Client: My target is a YwqK family antitoxin: MSSGAVRRSARPDRKLAPMAEELFKDGKLSGEGEGEGDYAADGRRHGPWTFSFRNGQVKAKGSYRSGQLDGEWIWYREGGGLLQQGAFVDGVQHGPWRRWHDTRKLLDEGTYAMGKKSGEWVTSSKAGEETKRKNHR

The starting antibody Fv is: VH: QVQLVQSGAEVKKPGASVKVSCKAFGYTFTDYIIHWVRQAPGQGLEWVGWINPKEGDTKYAQKFQGRVTMTRDTSISTAYMELSRLRSDDTAVYYCARGIPSSDYGGLAVWGQGTMVTVSS VL: DIQMTQSPSSVSASVGDRVTIACRASQDVLVYVNWYQQRPGKAPQLLIYAANNLQSGVPSRFSGSGSGTDFTLTINSLQPEDFATYYCQQDYSEVLTFGGGTKLEIK

The predicted pose of the binder on its target:
């Protein structure tokens, strides 16, 4: 995972990262849809933000600070199931992270330390069976 | 606009069966799971089961296994719940409900008006 | 089956109050808890889905929180129309279960 999930923008409505398969790739949110939230005085995104699928269901929500992803973010599949959850500090992944299959079983889980995988990461199959365990030092 | 309309109230004797209908309006019937939920007088909500109208597959709560059958007729956008071998504690309002789009699960965002089924001797 | 335990079973409050209703699942359900309002004589209405997402058309004084086994529904600044019974419900499994309900009454 690369750093740089942050897009600095003066506009209220932006398409996020172009990747359809993953919620977050190359430091950008993937997919398209409409975002709603507040702006700081300088026109950058700030405070709580919600991104929705075209049918109005929540796709992602979390916060920005100074135009950068900040704090806990949650992504959903169309239909309401969890896709990914984790936190950002200054636009980079930091702290616990989890992703889920469309079967609602864990896909993987671990920790980021300032944008890099750290410690033990566990990967599981769609049926919920552990398939890989890797320690990132 | 999106609406589920149920059949009228029923009065039954113990041992009989009842079949409640739920007609869908304003959306593509086969795209959403239909759930059935009942509520005895003065009591809470109890899930009975679901049917997937596209494929016809079902899931029932364990306590209703063997007594409930859920079916549908896609040509008239209608789901049915039949409960057999009725007893007095089956007296309840029976609701049909539809979840959110593209999900086999989910919050039940659209509800029928309910059908009162009274079982008394 | 996953058991959902609501507390309290009833609560008395006044217009303008803040009320919090709790729901506990017997196992980890991640965020898959929905909240419903039921006014007397009416079908239930969905308020919150996936723990904390407000259903379209629901007033912002309603909010949800929690994950895992412990969930809450909060109603800020109660209005007269909020006096009703509230249910939590898990949809983590394909076998849905409801909590026992919490009746919110006017003090």

How does it sit?

Consultant: Every structure and outcome here is computed, with no experimental confirmation. Numbering runs sequentially along each chain.

The antibody mainly meets target loops. In CDR-H3, heavy-chain Ile100 rests against target Gln57 and Gly79, and heavy-chain Tyr105 against target Arg104. In CDR-L1, light-chain Leu30 and Val31 cover target Leu82, whose backbone hydrogen-bonds to light-chain Tyr32. In CDR-L2, light-chain Asn52 and Asn53 hydrogen-bond to target Lys61.

Client: Is predicted binding better with heavy-chain Pro101 to Gly and Ser103 to Gly, plus light-chain Asn52 to Thr?

Consultant: Yes, better, and this variant becomes the reference for further mutations. The threonine keeps a hydrogen bond to target Lys61, though the backbone bond goes. The pose shifts, and heavy-chain positions 100 and 103 ease away from target Gly79. The glycines may let CDR-H3 settle differently, but no single mutation can take the credit.

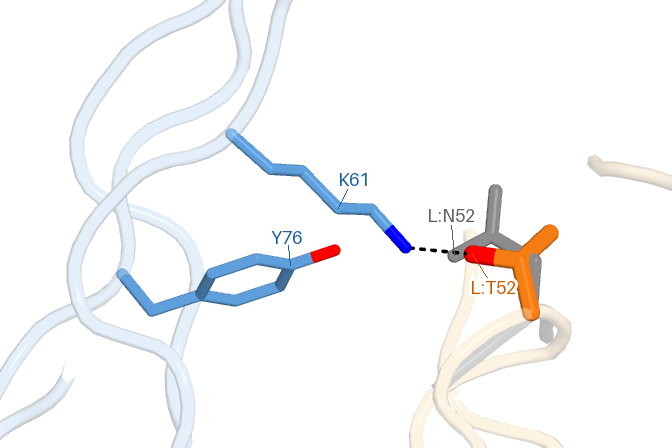
Light-chain Asn52 to Thr, with the old side chain gray, the new one orange, and target Lys61 and Tyr76 blue. These views use one predicted model apiece and draw its polar contacts as dashes; some don't hold up in repeat predictions, and the text doesn't count them.

Client: Is the variant with heavy-chain Gly107 to Ala and Leu108 to Ile expected to bind worse?

Consultant: No, better, so it becomes the reference. Neither CDR-H3 position steadily touches the target, before or after, which suggests an effect on loop shape. In the shifted pose, heavy-chain Ile100 regains target Gly79 and light-chain Tyr49 meets target Gln57. Target Arg104 gains a hydrogen bond to heavy-chain Tyr105 and loses one to the backbone of light-chain Tyr92.

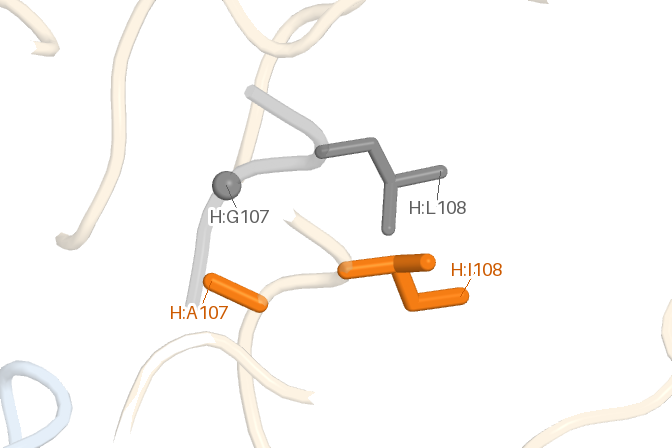
Heavy-chain Gly107 to Ala and Leu108 to Ile, with no target residue near enough to draw.

Client: Is the heavy-chain Ala109 to Asp variant predicted to bind more strongly?

Consultant: No, it appears to bind more weakly. Neither residue has a steady target contact from this CDR-H3 position, but the pose moves and heavy-chain Tyr105 loses its hydrogen bond to target Arg104. The added charge may disturb the loop.

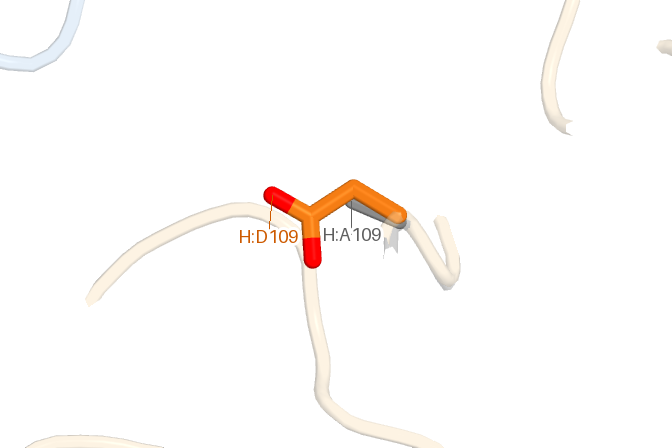
Heavy-chain Ala109 to Asp, with the old binder laid onto the new pose and no target residue nearby.

Client: Would heavy-chain Tyr105 to Asp, with light-chain Tyr49 to Met and Asn53 to Phe, be a gain or a loss?

Consultant: A large predicted loss. In the reference, heavy-chain Tyr105 holds target Arg104, light-chain framework Tyr49 bonds to the backbone of target Val58, and light-chain Asn53 bonds to target Lys61. Methionine and phenylalanine lack the polar groups for those last two bonds, a plausible cost, but the variant cannot be placed reliably.

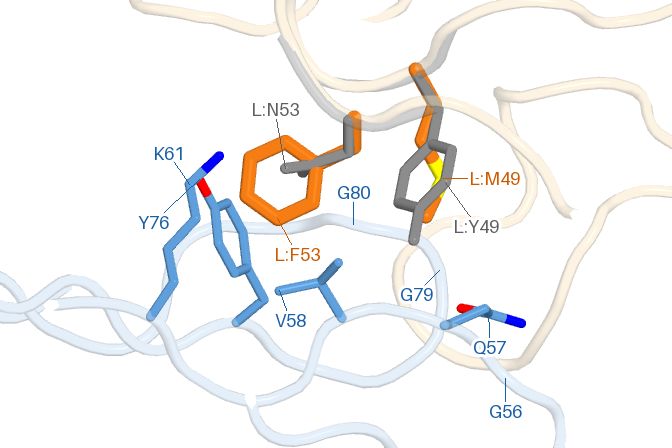
Light-chain Asn53 to Phe and Tyr49 to Met, laid onto the earlier pose near target Gln57, Val58 and Lys61.

Client: Does modelled binding improve with light-chain Tyr92 to Gln?

Consultant: No, it is about the same, and the reference stays. This CDR-L3 tyrosine lies against target Arg104, which glutamine only grazes. The pose shifts and heavy-chain Tyr105 loses its hydrogen bond too, so that bond alone does not seem to decide outcomes.

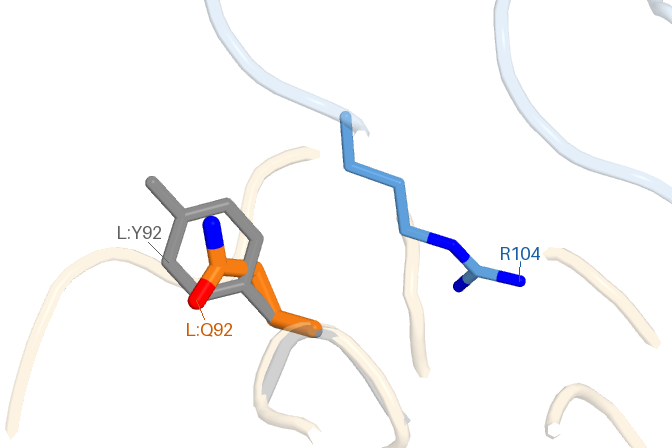
Light-chain Tyr92 to Gln beside target Arg104, with the old binder laid onto the new pose.

Client: Should we expect worse binding from heavy-chain Gly101 to Ala with light-chain Tyr32 to Trp?

Consultant: Yes, the prediction is far worse. The glycine only brushes the target, whereas the tyrosine fits against target Gly81, Leu82 and Arg104. Tryptophan is bulkier and lacks the hydroxyl, while alanine could restrict CDR-H3. No trustworthy pose emerges, and either mutation could be responsible.

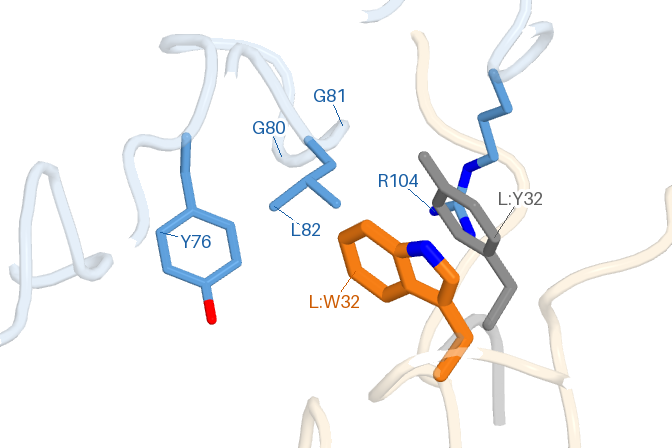
Light-chain Tyr32 to Trp among target Tyr76, Gly81, Leu82 and Arg104.

Client: Is heavy-chain Asp104 to Gly with light-chain Tyr32 to Leu predicted to bind more strongly?

Consultant: No, it appears to bind far more weakly. Glycine removes a salt bridge from CDR-H3 to target Arg104. Leucine gives up the tyrosine's close fit and its bond to the backbone of target Leu82. The pose shifts, and light-chain Ala50 meets target Tyr76, apparently too little to compensate.

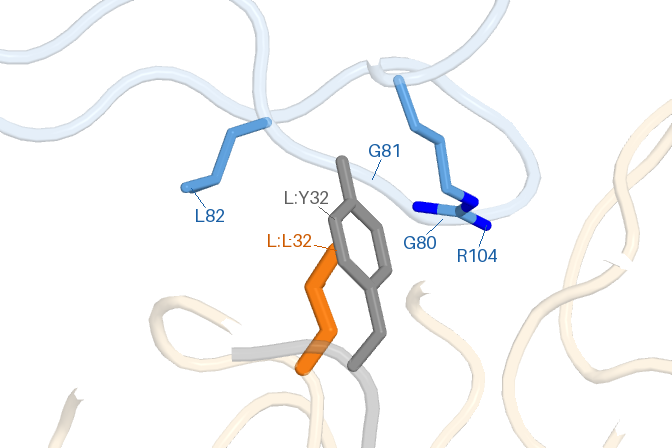
Light-chain Tyr32 to Leu near target Gly81, Leu82 and Arg104.

Client: Would heavy-chain Gly99 to Ser be a gain or a loss?

Consultant: A predicted gain, giving a new reference. Neither residue makes a steady target contact, so the contacts do not explain it. Serine might limit the flexibility of CDR-H3 beside heavy-chain Ile100.

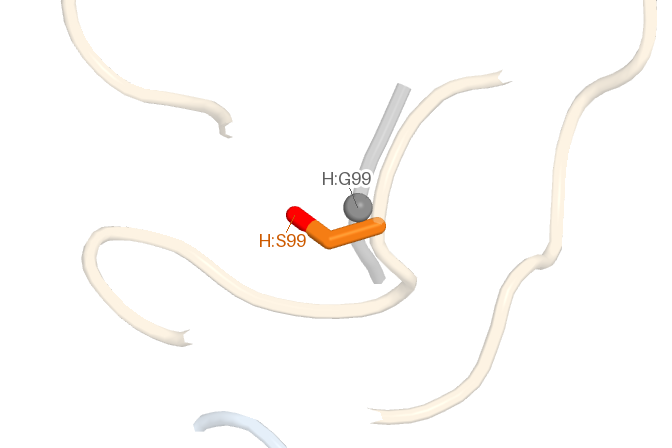
Heavy-chain Gly99 to Ser, with no target residue close enough to show.

Client: Is predicted binding better with light-chain Asn53 to Ser and Tyr92 to Val?

Consultant: No, far worse. The shorter serine loses the packing against target Val58 and the bond to target Lys61, while valine scarcely reaches target Arg104. Light-chain Asp91 gains a salt bridge to that arginine, but heavy-chain Tyr105 loses its hydrogen bond and light-chain Leu30 its packing. Since glutamine is tolerated at light-chain position 92, I suspect the serine, although valine may behave differently.

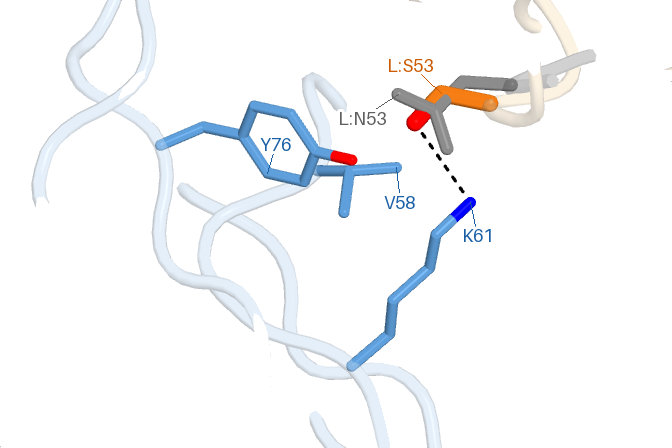
Light-chain Asn53 to Ser near target Val58, Lys61 and Tyr76.

Client: Is the light-chain Leu30 to Asp variant expected to bind worse?

Consultant: Yes, worse. Leucine makes a hydrophobic contact with target Leu82, whereas aspartate merely skims target Trp100. A charged group probably suits this greasy patch poorly.

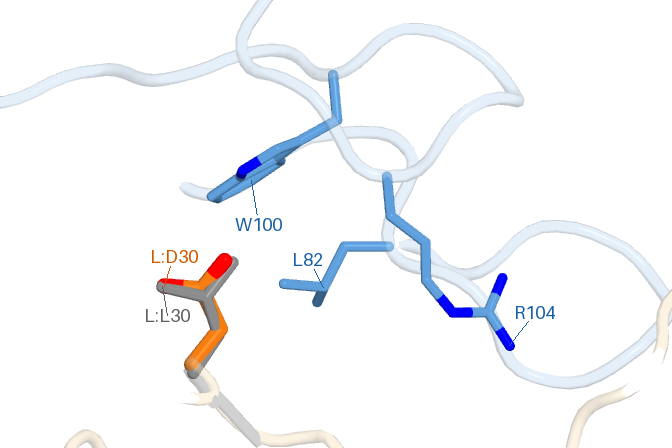
Light-chain Leu30 to Asp near target Leu82, Trp100 and Arg104.

Client: Is light-chain Leu30 to Ile predicted to strengthen binding?

Consultant: No, it appears comparable, and leucine stays. Isoleucine only lightly touches target Leu82, Trp100 and Arg104. Similar size and hydrophobicity may matter more here than the exact packing.

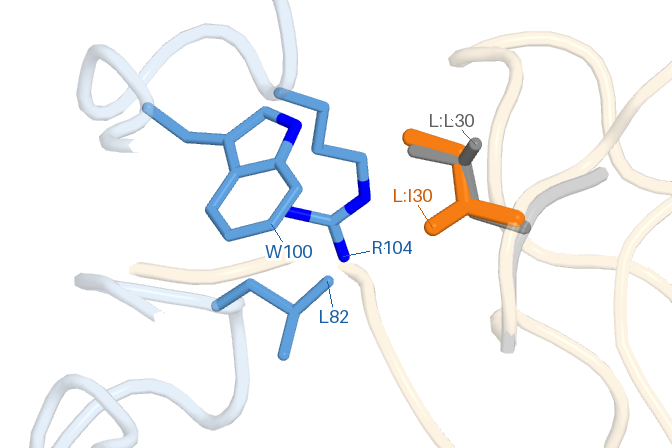
Light-chain Leu30 to Ile beside target Leu82, Trp100 and Arg104.

Client: Would heavy-chain Tyr105 to Ala, with light-chain Leu30 to Tyr and Asn53 to Gln, be a gain or a loss?

Consultant: A large computed loss. The original residues engage target Arg104, Leu82 and Lys61 respectively, so separate parts of the interface change together. The variant's placement is too uncertain to show new contacts or apportion blame.

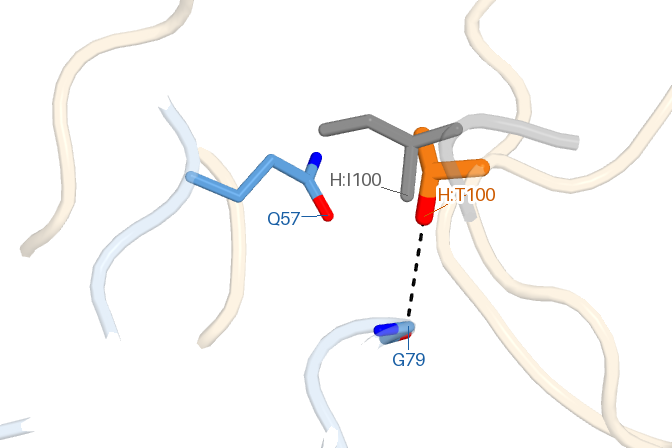
Heavy-chain Ile100 to Thr belongs to a separate variant, and is shown near target Gln57 and Gly79.

Client: That separate variant, made just beforehand from the same reference, has heavy-chain Ile100 to Thr and Asp104 to Leu, plus light-chain Tyr92 to Arg. Is its predicted binding better?

Consultant: No, far worse. Threonine loosens the fit against target Gln57 and Gly79, leucine cannot form the salt bridge, and arginine puts a like charge near target Arg104. Any of these could contribute, despite a new salt bridge from light-chain Asp91.

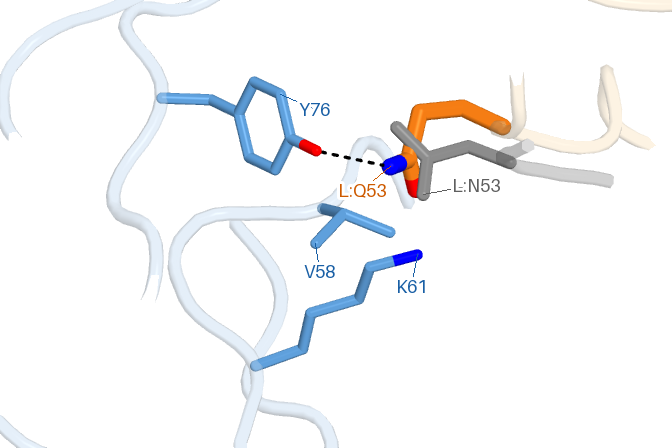
Light-chain Asn53 to Gln, laid onto the earlier pose near target Val58, Lys61 and Tyr76.

Client: Is light-chain Leu30 to Tyr alone expected to bind worse?

Consultant: Yes, worse, though less so than the triple variant containing it. Contact with target Leu82 gives way to a glancing touch on target Trp100. The ring may be too large for this spot.

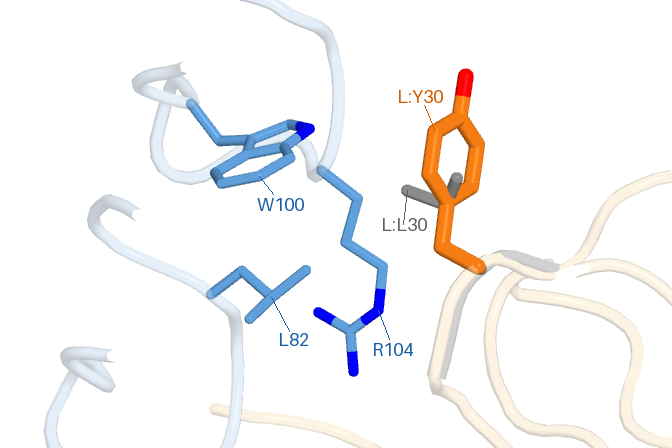
Light-chain Leu30 to Tyr near target Leu82, Trp100 and Arg104.

Client: Which design is best overall?

Consultant: The current reference: VH: QVQLVQSGAEVKKPGASVKVSCKAFGYTFTDYIIHWVRQAPGQGLEWVGWINPKEGDTKYAQKFQGRVTMTRDTSISTAYMELSRLRSDDTAVYYCARSIGSGDYGAIAVWGQGTMVTVSS VL: DIQMTQSPSSVSASVGDRVTIACRASQDVLVYVNWYQQRPGKAPQLLIYAATNLQSGVPSRFSGSGSGTDFTLTINSLQPEDFATYYCQQDYSEVLTFGGGTKLEIK

It carries heavy-chain Gly99 to Ser, Pro101 to Gly, Ser103 to Gly, Gly107 to Ala and Leu108 to Ile, plus light-chain Asn52 to Thr. Its predicted binding is far better than the start's, with a confidently modelled interface.

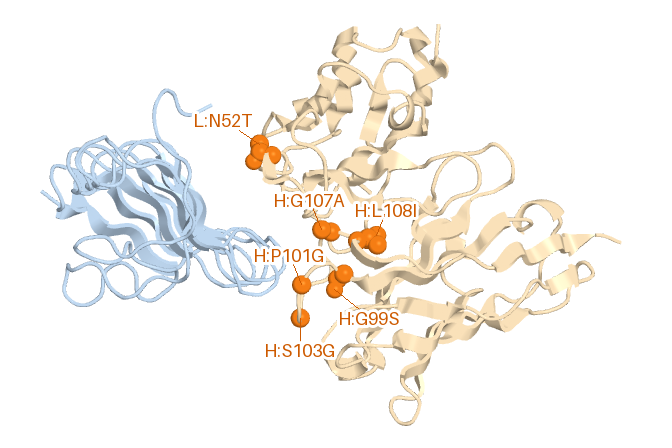
The final complex, with the target pale blue, the binder pale orange and changed side chains as orange spheres.

Client: What does this target want from a binder?

Consultant: The predictions favor surrounding target Arg104 with an acid and aromatic rings: heavy-chain Asp104 and Tyr105, and light-chain Tyr32. At target Leu82, they favor that light-chain tyrosine's hydrogen bond and aliphatic neighbors, with leucine or isoleucine at light-chain position 30. Polar light-chain Thr52 and Asn53 serve target Lys61, while heavy-chain Ile100 and light-chain Tyr49 cover target Gln57. Most of these preferences are inferred from combined mutations.

Every improvement includes CDR-H3 mutations at positions with little or no target contact. The predictions argue against aspartate or tyrosine at light-chain position 30, aspartate at heavy-chain position 109, and replacing several contacting side chains at once.